# Fitting a nanobody to a streptococcal DUF1492 protein

The surface this nanobody covers is mostly helical, with a hydrophobic patch flanked by charged and polar side chains and a short loop. It belongs to a DUF1492 domain-containing protein from Streptococcus.

Target sequence: MKGQTFDSMPKSQSNDNRTEEMNIKAIDRIAELYQEIEKEYKEQEELVRAIEELEEPIENIVMRLLYIDGLPWSQIQRRLNCSNATIQRARDKAISHLSKIFDNNGSK

Starting nanobody: QVQLVESGGGLVQPRGSLRLSCAASGFTSSIYHMSWYRQAPGKEREMVSTINTRNGGTNYSDSVKGRFTISRDNAKNTVYLHMNSLKPEDTAVYYCNAFAGGGSPWGQGTQVTVSS

In silico complex, binder last:
Amino acid sequence: MKGQTFDSMPKSQSNDNRTEEMNIKAIDRIAELYQEIEKEYKEQEELVRAIEELEEPIENIVMRLLYIDGLPWSQIQRRLNCSNATIQRARDKAISHLSKIFDNNGSK
Amino acid sequence: QVQLVESGGGLVQPRGSLRLSCAASGFTSSIYHMSWYRQAPGKEREMVSTINTRNGGTNYSDSVKGRFTISRDNAKNTVYLHMNSLKPEDTAVYYCNAFAGGGSPWGQGTQVTVSS
Repeated sequence: MKGQTFDSMPKSQSNDNRTEEMNIKAIDRIAELYQEIEKEYKEQEELVRAIEELEEPIENIVMRLLYIDGLPWSQIQRRLNCSNATIQRARDKAISHLSKIFDNNGSK
Repeated sequence: QVQLVESGGGLVQPRGSLRLSCAASGFTSSIYHMSWYRQAPGKEREMVSTINTRNGGTNYSDSVKGRFTISRDNAKNTVYLHMNSLKPEDTAVYYCNAFAGGGSPWGQGTQVTVSS
């Protein structure tokens, strides 16, 4: 993960706790950000794995473009040369199948 | 505990309007999409609208396009369905669904009835 490397606060010769408190708050926020980033990566890996387990090619492709790539629906329609209704049906079927996959992968 | 709570359903006259709300709570993983589905008696549940919570992209079924609008309150993990120009065929139980890491749970549903 990328770290934060910059500290613009000048060094102090005194026991001024204001600078130290600002540094502590920054360290806490950085740690929280790293935890959030790690959680998002884990969730993304789980989603990618689940989508790859989809057997129907249209389900796999539509879910990948919608949720991994994050493309707008109109762009997906153009790329796949398919109707909005086709994308909706593929998504609905994929979500049903993914519920079972998530149960298997997340149980225990 | 993960919950989706729908509200705002009711009885409305044709060409009337309603706003549905779906509040999501208890999710420990990111929500990728939030969606509205509906199920009329004797019919299969069908997608009405969806919103991508990451880029804000929306989509609608052909039967509601131009009449319904999905929107999201980022701060509250709440989505709305603004329904205008309602027709009797919009009568259904409306369900909220969230597609998230670890699952795709459903709400309990809220009844919308459009009567003449």

All structures and binding effects here are computed, not measured, and may be mistaken. Residues are numbered sequentially along each chain, and each replacement is made in the nanobody's working design, the best so far.

## 1. S35→R

S35 in CDR1 hydrogen-bonds to the target's R91. What's the verdict on arginine here?

Unfavorable: predicted binding is weaker, and no reliable pose emerges. A long, positive side chain probably crowds and repels R91. S35 stays.

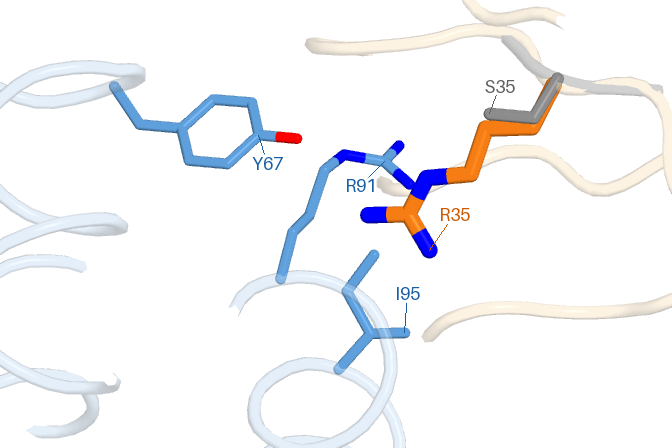
S35→R on the earlier pose near target Y67, R91 and I95, with the old side chain gray, the new orange and target residues blue. In every panel, a dashed line is a polar contact in that particular model; the text goes by what most predictions agree on, which may be fewer bonds.

## 2. F99→M

F99 in CDR3 rests against the target's L47, M63, Y67, I95 and L98. Would methionine bind less well?

Yes, in the prediction, which finds no convincing placement. Methionine is hydrophobic too, but likely cannot fill this patch as a flat ring does.

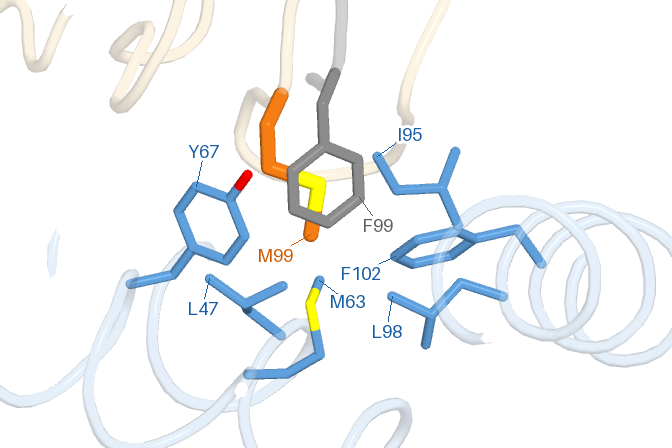
F99→M among target L47, M63, Y67, I95, L98 and F102.

## 3. S30→T

S30 in CDR1 hydrogen-bonds to the target's E43 through both backbone and side chain. What would you expect from threonine?

Expect roughly unchanged binding. The pose shifts and T30 leans against E43 without those bonds, suggesting they are replaceable. The working design keeps serine.

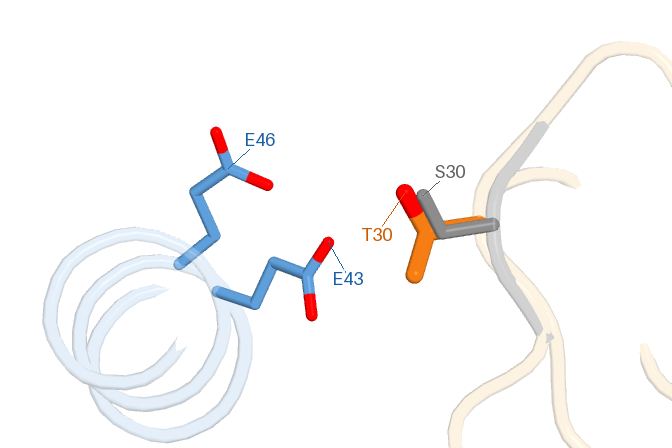
S30→T near target E43 and E46, with the old binder laid onto the new pose.

## 4. F99→Y

Tyrosine adds a hydroxyl to the ring that sits in the target's hydrophobic patch. What's the verdict?

Predicted binding weakens, with no dependable pose. The hydroxyl may lack room or a polar partner there.

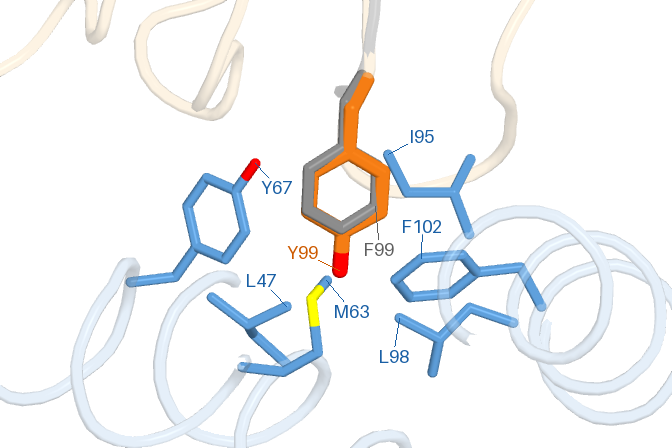
F99→Y on the earlier pose, among target L47, M63, Y67, I95, L98 and F102.

## 5. S104→N

S104 in CDR3 only grazes the target's I95 and S99. Would asparagine bind less well?

No, it is predicted to bind better. N104 settles against I95, so its extra reach probably closes a gap. This becomes the working design.

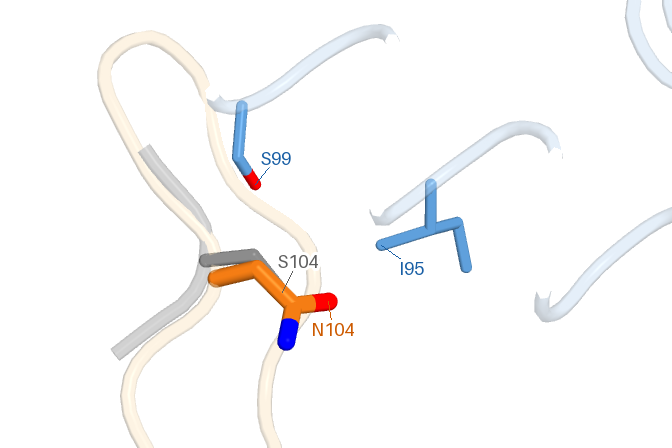
S104→N beside target I95 and S99.

## 6. G57→D

G57 in CDR2 has no lasting contact with the target. What would you expect from aspartate?

Expect stronger binding, probably. D57 lies against the target's P72 and hydrogen-bonds to the backbone of W73, plausibly anchoring CDR2.

Elsewhere, the nanobody's N59 and Y60 backbone gain hydrogen bonds to Q88, and N104 gains one to S99, while R54 loses its bond to Q44. D57 is carried forward.

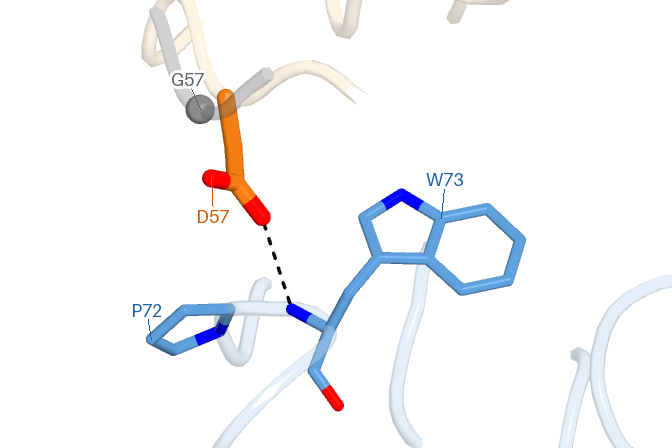
G57→D beside target P72 and W73.

## 7. G101→R

G101 in CDR3 also lacks a steady partner on the target. What's the verdict on arginine?

Unfavorable: modelled binding is weaker. R101 meets the target's E43 and forms salt bridges with it and E46, but the nanobody's T28 loses its hydrogen bond to K39, and S30 its bonds to E43. Arginine seems to displace CDR1 at a net cost, so glycine remains.

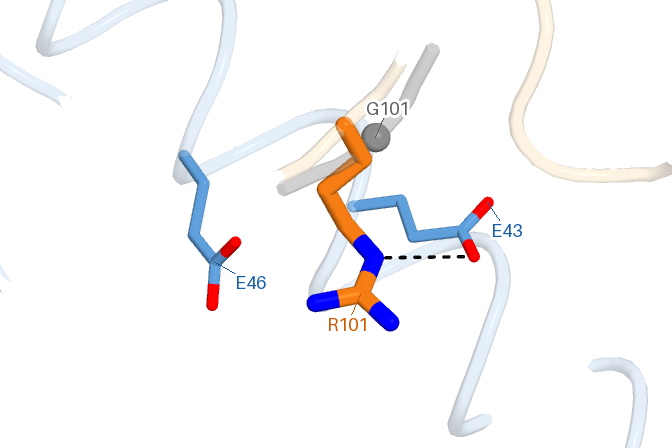
G101→R near target E43 and E46.

## 8. N59→Y

N59 in CDR2 rests on the target's W73 and hydrogen-bonds to N84 and Q88. Would tyrosine bind less well?

Yes, the prediction is weaker. Y59 contacts W73 and N84 and still bonds to Q88, but the hydrogen bond to N84 goes. So do the nanobody's Y60 bond to Q88, N104 bond to S99 and Y37 packing on D92. The larger side chain probably disturbs the surrounding fit.

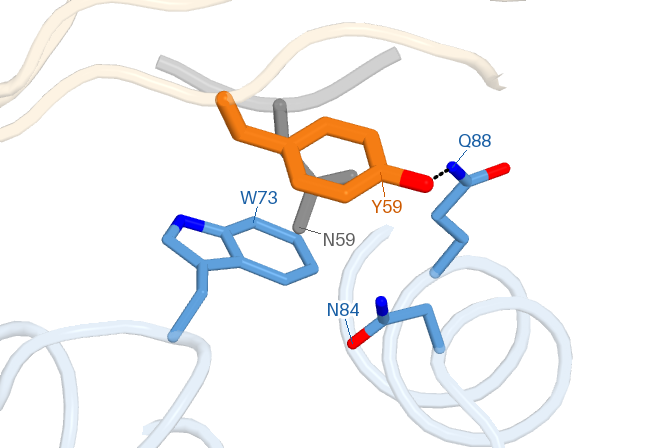
N59→Y beside target W73, N84 and Q88.

## 9. S35→E

Glutamate puts a negative charge where serine hydrogen-bonds to the target's R91. What would you expect?

Expect much weaker binding. E35 forms a salt bridge with R91 and packs and hydrogen-bonds with Y67, but the pose shifts. The nanobody's M47 gains contacts with W73 and Q88, while Y32 loses its packing on Y67, H33 its bond to Y67, and Y37 its bond to D92. Accommodating a long, charged side chain apparently costs more than the salt bridge returns.

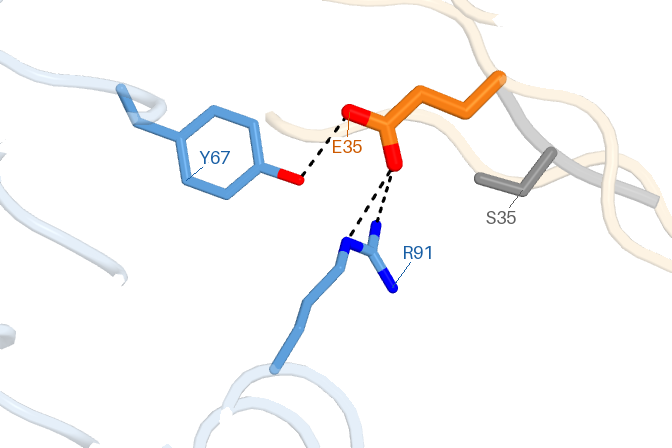
S35→E between target Y67 and R91.

## 10. F99→Y

With N104 and D57 in place, the nanobody's F99 contacts the target's L47, M63, Y67 and L98. What's the verdict on tyrosine in this setting?

Strongly unfavorable: predicted binding is far weaker, and the placement is again uncertain. The patch still appears to prefer a wholly nonpolar ring.

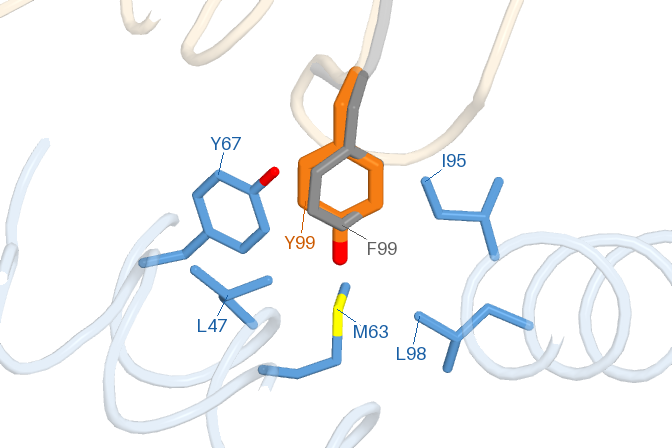
F99→Y on the earlier pose, among target L47, M63, Y67, I95 and L98.

## 11. Y32→Q

Y32 in CDR1 lies against the target's L47 and Y67. Would glutamine bind less well?

Yes, by the prediction. Q32 keeps contact with Y67 but not L47. The nanobody's F27 now touches K39 and E43, while T28 and S30 lose their backbone bonds to those residues. The aromatic ring likely both covers L47 and positions the loop.

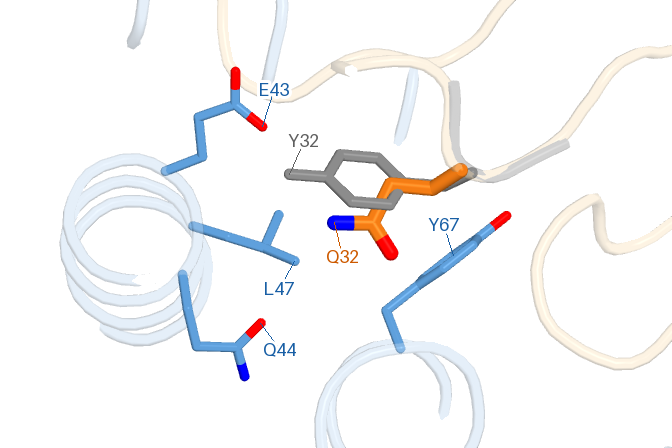
Y32→Q near target E43, Q44, L47 and Y67.

## 12. H33→A

H33 in CDR1 packs and hydrogen-bonds with both Y67 and R91 of the target. What would you expect from alanine?

Expect much stronger binding. A33 still touches Y67, and the nanobody's N52 gains a hydrogen bond to the backbone of L66, although Y32 leaves Y67. The contacts alone don't explain so large a gain; histidine may have crowded the interface. A33 joins the working design.

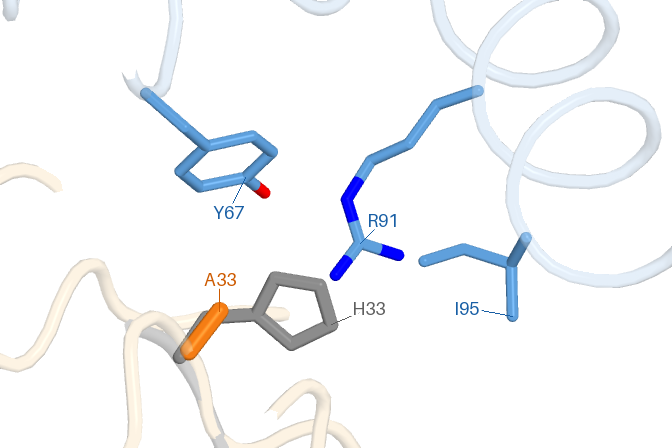
H33→A near target Y67, R91 and I95.

## 13. T50→R

T50 in CDR2 sits against the target's W73. What's the verdict on arginine?

Predicted binding drops sharply, and no trustworthy pose is found. Arginine is probably too long here, and it would bring positive charge near the target's R91.

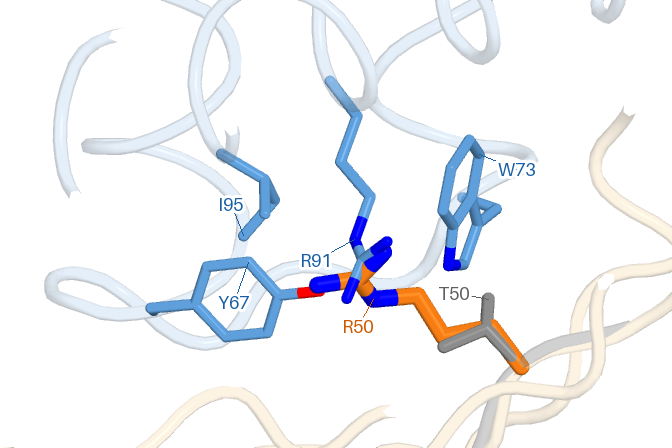
T50→R on the earlier pose, near target Y67, W73, R91 and I95.

## 14. S35→I

Isoleucine removes the hydroxyl that bonds to the target's R91. Would it bind less well?

No, about as well in the prediction. I35 only brushes R91 and I95. The nanobody's Y32 regains Y67 and T50 meets R91, while Y37 loses its hydrogen bond to R91 and N104 its bonds to I95 and S99. Being fairly compact and uncharged seems to matter more here than hydrogen bonding. Serine is retained.

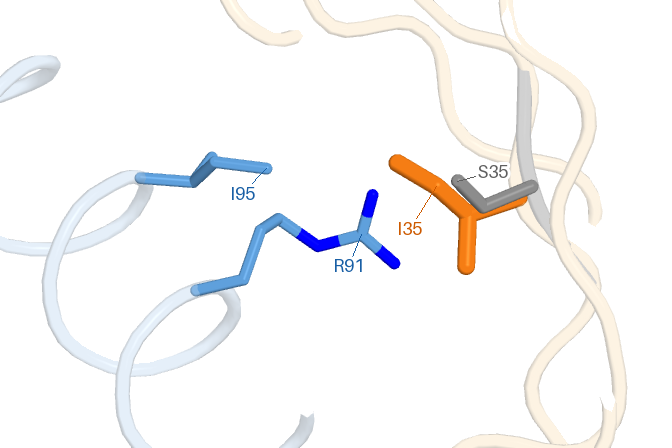
S35→I beside target R91 and I95.

## 15. S30→N

Asparagine offers an amide in place of the hydroxyl that bonds to the target's E43. What would you expect?

Expect little change in binding. N30 preserves the bonds to E43 and adds one to E40, but such a bond at the interface's edge may gain little over water. S30 stays.

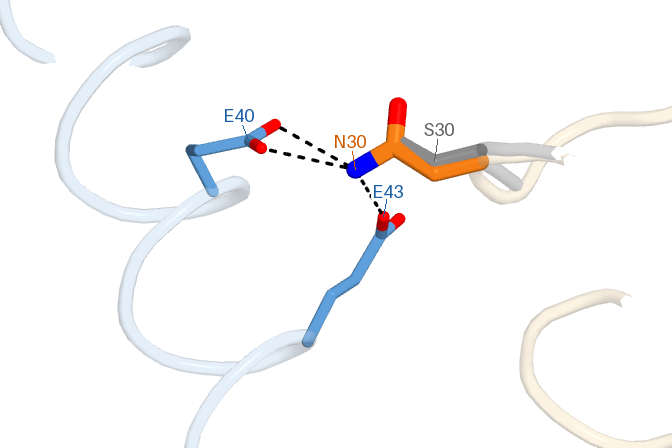
S30→N near target E40 and E43.

## 16. N59→R

Arginine lengthens the side chain that rests on the target's W73 and bonds to N84 and Q88. What's the verdict?

Unfavorable: computed binding is weaker. R59 touches W73 and N84 but makes neither hydrogen bond. The nanobody's N52 gains contact with Y67, while Y60 loses its backbone bonds to N84 and Q88, and N104 its bond to I95. As with tyrosine, extra bulk likely disrupts the polar network.

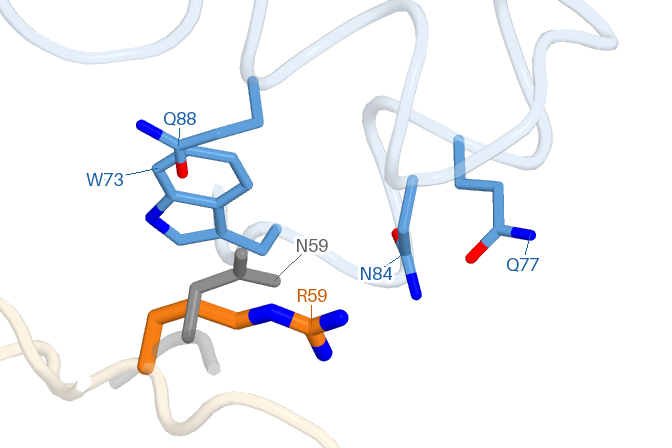
N59→R near target W73, Q77, N84 and Q88.

## What this target wants

The best design carries H33→A + G57→D + S104→N. It is predicted to bind far better than the start, with a confidently modelled interface.

Final nanobody: QVQLVESGGGLVQPRGSLRLSCAASGFTSSIYAMSWYRQAPGKEREMVSTINTRNGDTNYSDSVKGRFTISRDNAKNTVYLHMNSLKPEDTAVYYCNAFAGGGNPWGQGTQVTVSS

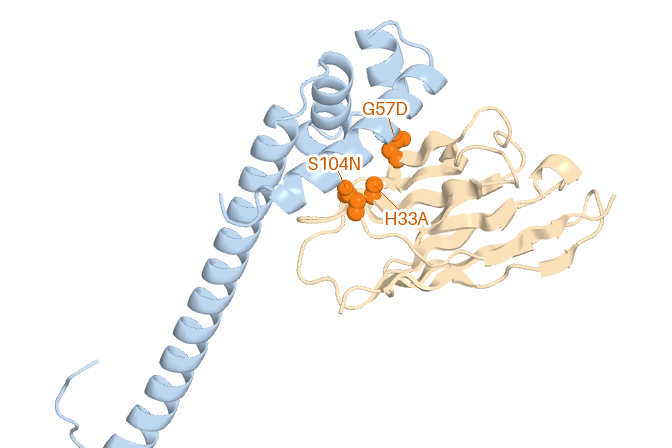
The final complex, with the target pale blue, the nanobody pale orange and the side chains changed from the start as orange spheres.

The predictions favor phenylalanine at nanobody position 99, set into the target's L47, M63, Y67, I95, L98 and F102, with aromatic Y32 also covering L47. They favor small side chains nearby: alanine at 33 against Y67, threonine at 50 against W73, and a compact, uncharged residue at 35, facing R91.

Around that center, they favor short polar side chains: D57 at the target's P72 and W73, N59 at N84 and Q88, and N104 at I95 and S99. Position 30 tolerates serine, threonine or asparagine.

They argue against methionine or tyrosine at 99, glutamine at 32, bulk at 59, and long, charged side chains at 35, 50 or 101, even where a salt bridge forms.